Target: SXP/RAL-2 family protein Ani s 5-like cation-binding domain-containing protein, from Caenorhabditis.

Target sequence: MIRNITIASLVLCAFVSTQRAPSTEVIDKILGSAETKTIEQINKEIDRLVEKLDDKTRQEHKAWKLKVEKDERERKSRIFKVLPKLSTRTQQKLIRIVMTQQNQTLSVGEKERILRHISTSMDNNTKVELARFLTDKDLFSLIY

Starting minibinder sequence: SFIEELKEILDEAFENGLSKEDIMKVMEEVFFMGFDHLLEVSENGEKTDEEIDELLEKYAELMKGAYEKLNS

Structure prediction before any mutation:
């Protein structure tokens, strides 16, 4: 469920920023195989579709990609500032979460399974420490 | 080693009399460089989870040391 919502959000956000909605068939095709693909593969599929559109749409898509990159840098900066406030065990878990999110060799399904395992294996103290400073969006995003 | 190179970057920033804000920027860049190294090592598949945790601990100690020095 989380991976499908995340991928649908990625596709919709990419096209909503351009004021052109992709057809239901295009959305279904991307979503129907999304869990076996890396985020890089999904982004390339979106890029190919956007290239066939008008110049204004292509420029808006490029601006959206730059915004996503900026938002990721800002998220990593927030994580950097939080790390010294965490115990060593919690730091290790947080870095493992971010490494999983950034790993370009993992499919969306693999990332989701690994993140779920990390989440279920954390002791209560680790969960409480992370919840003080970070949101579920910070911790479980699959779009990077 | 790469971690020793990162320590040298941090040491130079403190020695050059940079503002606290500028030292924080250097520390953040060092964090990203260490994170990228951890990610590359993980993606290459040659190290166990334990070996990666040991490297992570070394990077965490480097950053903790820099943070403590900045706030002393």

All structures and binding outcomes described here are computed, and none has been measured.

## Trial 1: Met27 and Leu38

The binder receives valine in place of Met27 and alanine in place of Leu38, and greatly underperforms the starting design in silico. Both original residues lie on the binder's second helix, where Met27 meets target Phe80 and Leu38 meets target Met99. The variant cannot be placed reliably on the target, possibly because the shorter side chains leave these hydrophobic partners uncovered. The starting design remains the running best.

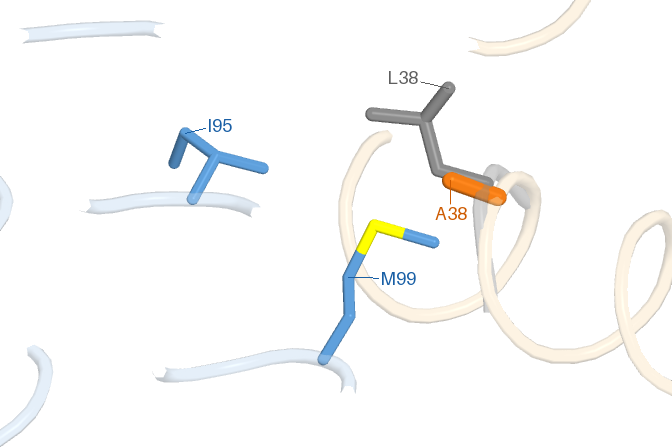
Alanine in place of Leu38 near target Ile95 and Met99, overlaid on the earlier design's pose, with the old side chain gray, the new one orange and target residues blue. Dashes in these pictures mark polar contacts in a single prediction; some don't hold up in repeat predictions, and the text doesn't count them.

## Trial 2: Met24

Phenylalanine in place of Met24, on the binder's second helix, is expected to enhance affinity. The methionine contacts only target Phe80, whereas the ring also reaches target Lys81. Binder Tyr67 additionally settles against target Phe80 and hydrogen-bonds to its backbone. A broad aromatic face probably suits the neighbouring ring and the hydrocarbon part of the lysine. Phe24 is carried forward.

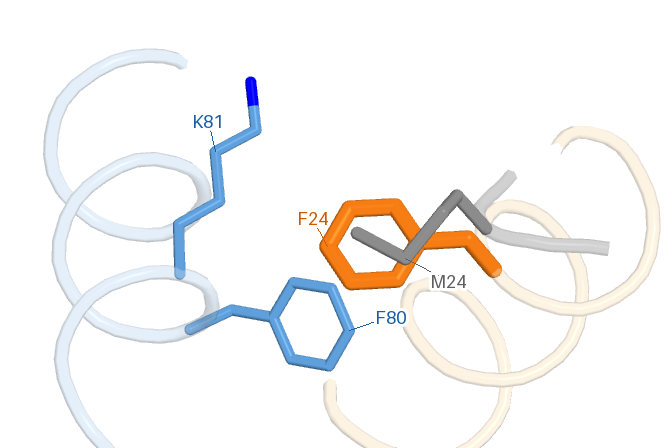
Phenylalanine in place of Met24, beside target Phe80 and Lys81.

## Trial 3: Glu43 and Asn44

With glutamine in place of Glu43 and lysine in place of Asn44, late in the binder's second helix, the modelled interface improves greatly. Like the glutamate, Gln43 rests against target Asn103 and Thr105 and hydrogen-bonds to the backbone of target Gln104. Neither residue at position 44 has a persistent target contact, so the contacts do not explain the gain. The more positive charge may matter, but neither replacement can be credited alone. Both join the running best.

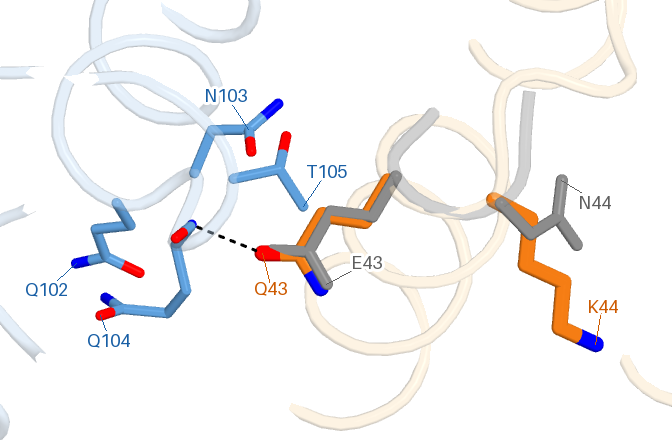
Glutamine in place of Glu43 and lysine in place of Asn44, with target Gln102 through Thr105.

## Trial 4: Asp49 and Ile52

Glutamate in place of Asp49 and tyrosine in place of Ile52 are together expected to reduce affinity sharply. In the running best, these residues of the binder's third helix engage target Arg96, Asp49 through a backbone hydrogen bond and Ile52 through packing. No dependable binding mode emerges for the variant, perhaps because the larger side chains crowd the arginine. Neither is kept.

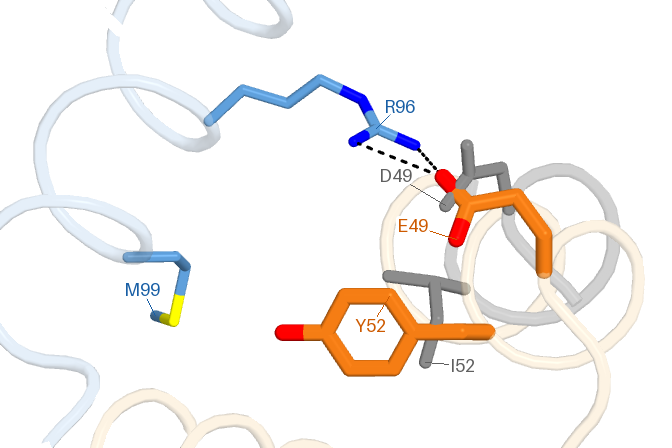
Glutamate in place of Asp49 and tyrosine in place of Ile52, near target Arg96 and Met99.

## Trial 5: Met27 and Phe35

A binder with valine in place of both Met27 and Phe35 underperforms by a wide margin in silico. Met27 normally adjoins target Phe80, while Phe35, in the middle of the second helix, spans target Lys76, Val98, Met99 and Gln102. The variant's position on the target is uncertain. Valine probably lacks the reach to cover these surfaces, and its branching is less favorable in a helix. The pair is dropped.

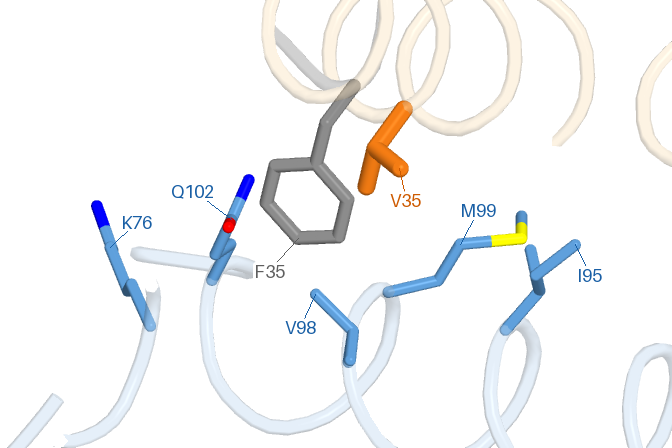
Valine in place of Phe35, among target Lys76, Ile95, Val98, Met99 and Gln102.

## Trial 6: Phe31 and Leu39

With tyrosine in place of Phe31 and threonine in place of Leu39 on the binder's second helix, the modelled interface deteriorates markedly. Tyr31 retains target Phe80 and Leu83 but loses Ile95. Thr39 hydrogen-bonds to target Gln102 but gives up the leucine's contacts with target Met99 and Asn103.

Nearby, binder Phe35 trades target Gln102 for Ile95, binder Leu56 gains target Met99, and binder Asp49 loses its backbone hydrogen bond to target Arg96. The new contacts apparently do not compensate for the lost packing, and the running best stands.

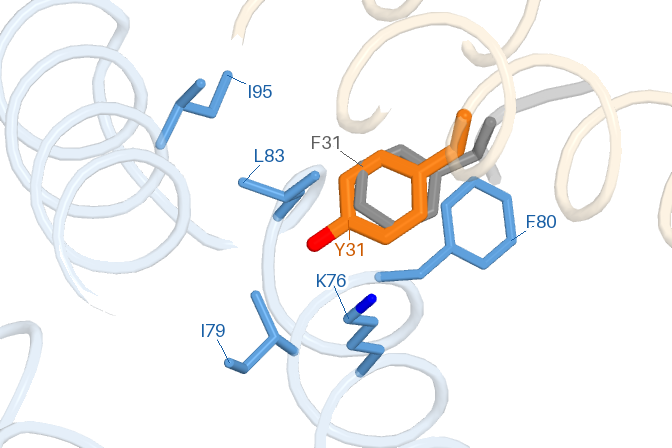
Tyrosine in place of Phe31, near target Phe80, Leu83 and Ile95.

## Trial 7: Phe31 and Glu57

Tyrosine in place of Phe31, now paired with aspartate in place of Glu57 on the binder's third helix, is expected to reduce affinity. Asp57 hydrogen-bonds to target Gln92, which the glutamate only grazes, but Tyr31 again loses target Ile95. Binder Met27 also parts from target Phe80, and the salt bridge between binder Asp36 and target Lys76 disappears. Both Tyr31 variants suggest that a hydroxyl is unwelcome in this nonpolar patch, though neither isolates it. The replacements are set aside.

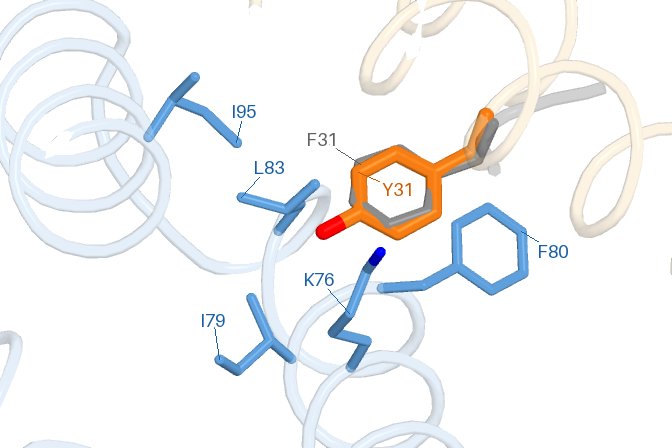
Tyrosine in place of Phe31, with target Lys76, Ile79, Phe80, Leu83 and Ile95.

## Trial 8: Leu39 and Tyr67

Alanine in place of Leu39 and asparagine in place of Tyr67 give a binder that strongly underperforms in silico. In the running best, Leu39 covers target Met99, Gln102 and Asn103, and Tyr67 on the third helix leans against target Pro84. The variant has no trustworthy bound arrangement, plausibly because packing is removed at widely separated sites. It is discarded.

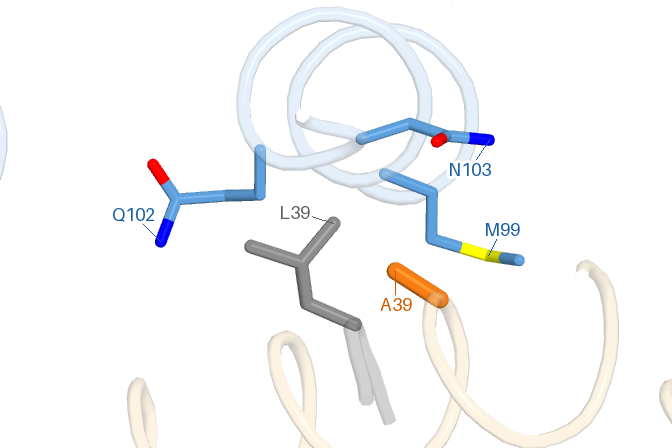
Alanine in place of Leu39, facing target Met99, Gln102 and Asn103.

## Trial 9: Ser42

Glutamine in place of Ser42, on the binder's second helix, is expected to reduce affinity substantially. The serine only brushes target Met99 and Asn103, while glutamine lies against the former and hydrogen-bonds to the latter. Meanwhile, target Ile95 loses binder Phe31 and gains binder Tyr59. The local contacts do not explain the decline, although the longer side chain may shift the central packing. Ser42 stays.

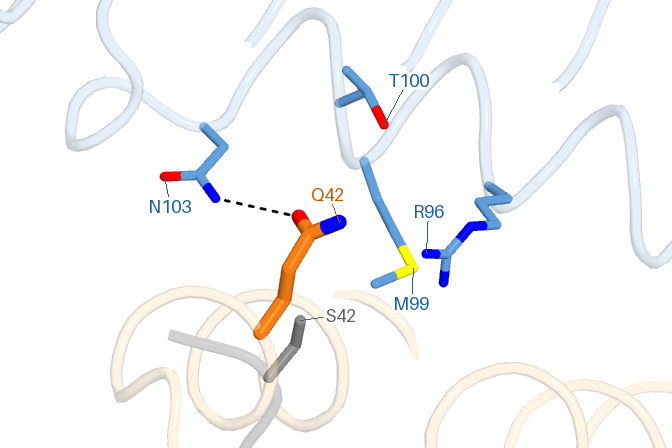
Glutamine in place of Ser42, near target Arg96, Met99, Thr100 and Asn103.

## Trial 10: Glu29 and Gln43

When the binder carries tyrosine in place of Glu29 and serine in place of Gln43, the modelled interface deteriorates severely. No reliable complex is obtained. Tyrosine cannot reproduce the salt bridge from Glu29, on the second helix, to target Arg73, and serine is probably too short to follow Gln43 along the target's Asn103–Thr105 loop. Either loss could contribute, and neither replacement is retained.

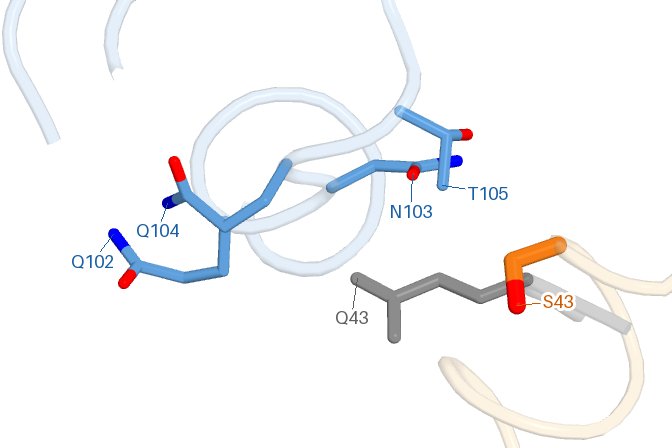
Serine in place of Gln43, beside target Gln102 through Thr105.

## Trial 11: Leu38

Phenylalanine in place of binder Leu38 greatly underperforms in silico. Leucine fits against target Met99, but with the ring present the binder has no well-defined placement. Hydrophobicity alone seems insufficient here, and the rigid aromatic group may be too bulky for the space. The running best keeps leucine.

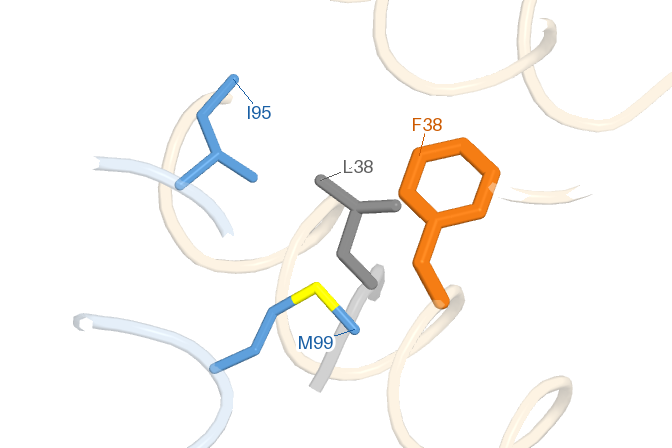
Phenylalanine in place of Leu38, next to target Ile95 and Met99.

## Trial 12: Phe35

Threonine in place of binder Phe35 is expected to reduce affinity greatly. It keeps target Val98 and hydrogen-bonds to target Gln102, but no longer reaches target Lys76 or Met99. Binder Phe32 moves from target Arg73 to Val98, and binder Asp36 and Gln43 gain hydrogen bonds to target Gln102 and Asn103, respectively.

Binder Glu28, however, loses its hydrogen bond to target Ser77, and binder Glu29 its salt bridge to target Arg73. This lone replacement suggests that the ring seats the whole helix in a way that added polar contacts cannot. Phe35 is retained.

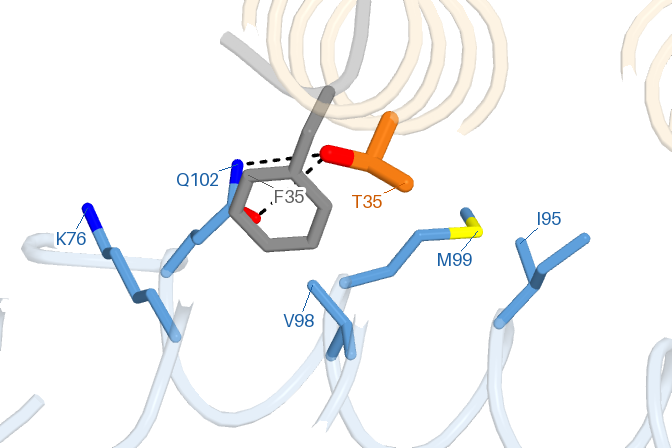
Threonine in place of Phe35, among target Lys76, Val98, Met99 and Gln102.

## Trial 13: Val41 and Gln43

With alanine in place of Val41 and glutamate in place of Gln43, the binder underperforms heavily in silico. Val41, on the second helix, has no lasting target contact, whereas Gln43 engages the target's Asn103–Thr105 loop. The variant's binding mode is unresolved. The result fits a preference for a neutral amide at position 43, as in trial 3, but glutamate binds that loop in the earlier models, so losing valine may also matter. Both replacements are dropped.

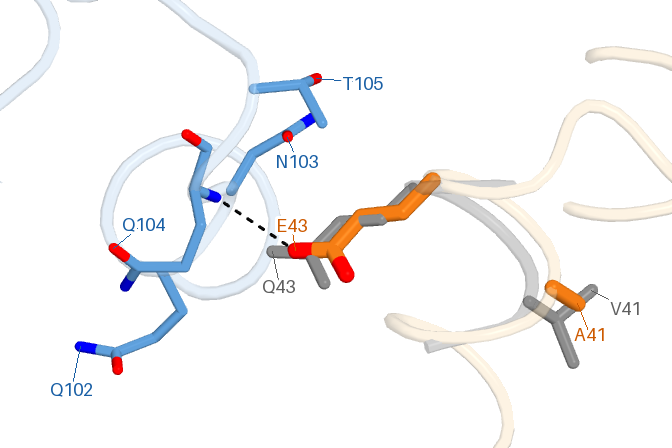
Alanine in place of Val41 and glutamate in place of Gln43, with target Gln102 through Thr105.

## Trial 14: Ile23 and Ala60

With valine in place of Ile23 and leucine in place of Ala60, the binder outperforms the running best in silico. Position 23, on the second helix, makes no sustained target contact before or after. On the third helix, Leu60 reaches target Gln91 and Gln92, which alanine does not engage. Binder Phe35 also gains target Ile95, and binder Met63 gains target Phe80. Leucine may fill unused space, though its effect is not separated from that of Val23. Both are carried forward.

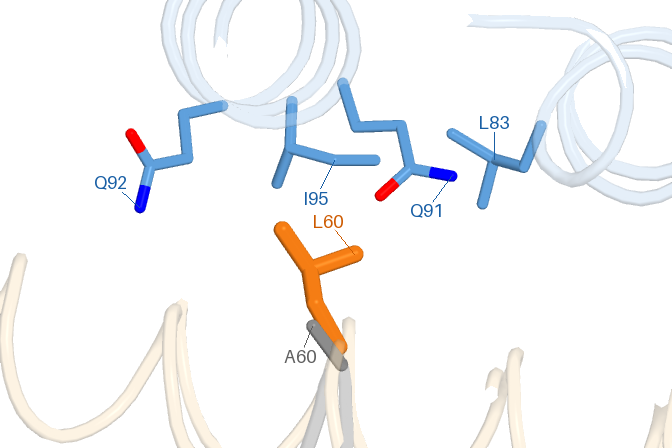
Leucine in place of Ala60, near target Leu83, Gln91, Gln92 and Ile95.

## Trial 15: Phe35 and Leu56

The binder takes tyrosine in place of Phe35 and arginine in place of Leu56, and the modelled interface deteriorates drastically. Phe35 occupies a site lined partly by target Ile95, Val98 and Met99, while Leu56, on the third helix, meets target Gln92, Ile95 and Arg96. The variant cannot be positioned with confidence. A buried hydroxyl and a positive charge beside target Arg96 are both plausible liabilities. The running best is unchanged.

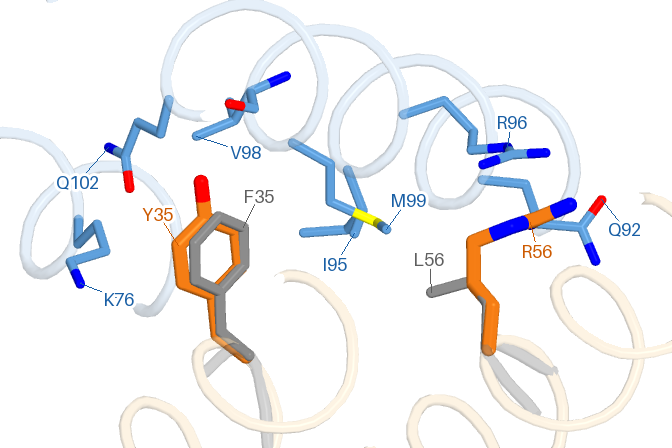
Tyrosine in place of Phe35 and arginine in place of Leu56, overlaid on the earlier design's pose, near target Gln92, Ile95, Arg96 and Met99.

## Trial 16: Glu28 and Ile52

Threonine in place of Glu28 and aspartate in place of Ile52 are expected to reduce the binder's affinity considerably. Glu28 ordinarily hydrogen-bonds to target Ser77 and lies against it and target Phe80, while Ile52 flanks target Arg96. Although aspartate could in principle pair with arginine, no convincing complex forms. Shorter reach at position 28 or lost nonpolar surface at 52 may be responsible. Neither replacement is adopted.

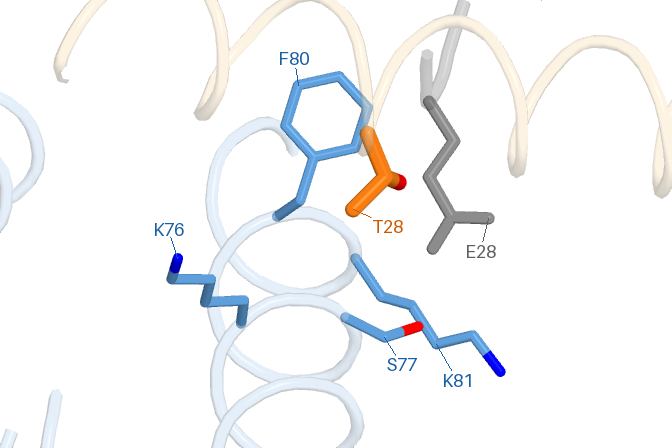
Threonine in place of Glu28, beside target Lys76, Ser77, Phe80 and Lys81.

## Trial 17: Phe24 and Glu28

A binder bearing leucine in place of Phe24 and valine in place of Glu28 underperforms markedly in silico. Its bound position is undetermined. Leucine removes the ring beside target Phe80 and Lys81, and valine's side chain cannot hydrogen-bond to target Ser77, so the pair probably loosens the hold on this target helix. The variant is set aside.

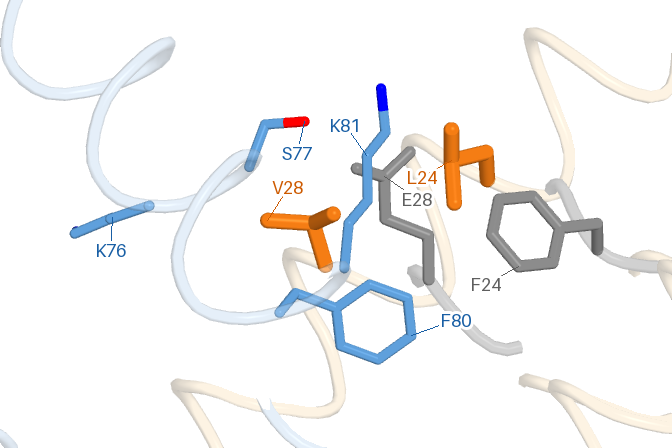
Leucine in place of Phe24 and valine in place of Glu28, near target Ser77, Phe80 and Lys81.

## Trial 18: Phe32 and Phe35

With methionine in place of Phe32 and proline in place of Phe35 in the binder, the modelled interface deteriorates. Met32 keeps target Lys76 but loses Arg73 and Ser77, and Pro35 retains only target Val98. Binder Asp36 exchanges its salt bridge to target Lys76 for a hydrogen bond to target Gln102. Binder Leu39 leaves target Met99, and binder Gln43 switches from packing to hydrogen bonding with target Asn103. Reduced aromatic coverage is a likely cause, and proline may also strain the helix. Neither replacement is kept.

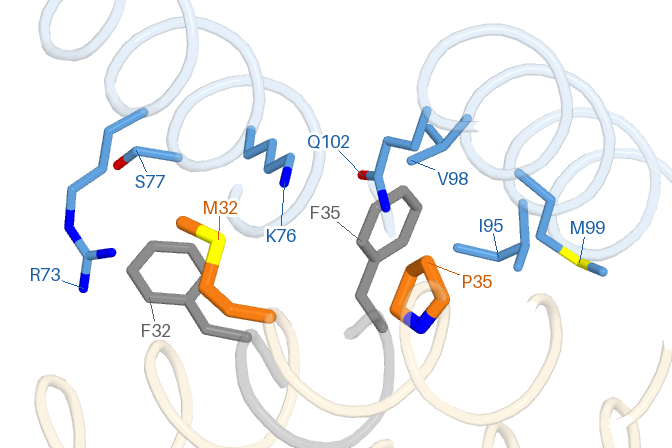
Methionine in place of Phe32 and proline in place of Phe35, near target Arg73, Lys76, Ser77, Val98 and Met99.

## The resulting design

The overall best is the design from trial 14, which carries Val23, Phe24, Gln43, Lys44 and Leu60 and greatly outperforms the starting design in silico.

Final sequence: SFIEELKEILDEAFENGLSKEDVFKVMEEVFFMGFDHLLEVSQKGEKTDEEIDELLEKYLELMKGAYEKLNS

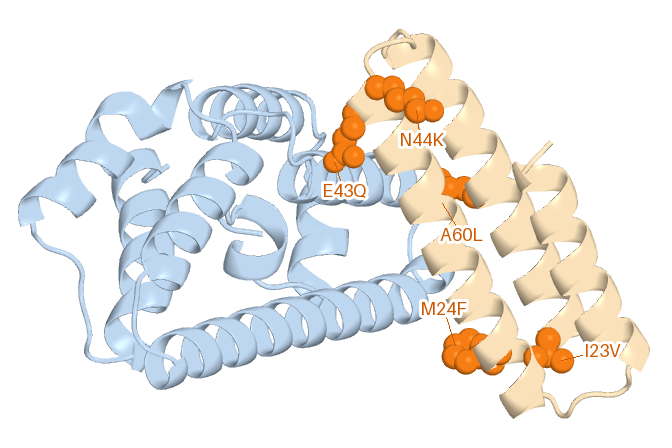
The whole final complex, with the target pale blue, the binder pale orange and side chains that differ from the start as orange spheres.

## What the target asks of a binder

The predictions favor a nonpolar, largely aromatic face on the binder's second helix. Binder Phe24, Met27 and Phe31 gather around target Phe80, binder Phe32 covers target Arg73, Lys76 and Ser77, and binder Phe35 bridges from target Lys76 to the Ile95–Gln102 stretch. Leucine is preferred at binder positions 38 and 39, against target Met99. On the third helix, aliphatic Ile52, Leu56 and Leu60 line target Gln91, Gln92, Ile95 and Arg96, with binder Met63 and Tyr67 reaching target Phe80 and Pro84.

The favored polar residues border this face. Binder Glu28 pairs with target Ser77, binder Asp36 with target Lys76, and binder Asp49 and Asp53 with target Arg96. Binder Gln43, accompanied by Lys44, engages the target's Asn103–Thr105 loop.

Single replacements argue most directly against threonine at binder position 35, phenylalanine at 38 and glutamine at 42. Paired replacements suggest, less certainly, avoiding hydroxyls on the rings at 31 and 35, charges at 43, 52 and 56, and shorter side chains at established contacts. In these models, new hydrogen bonds repeatedly fail to make up for lost hydrophobic packing.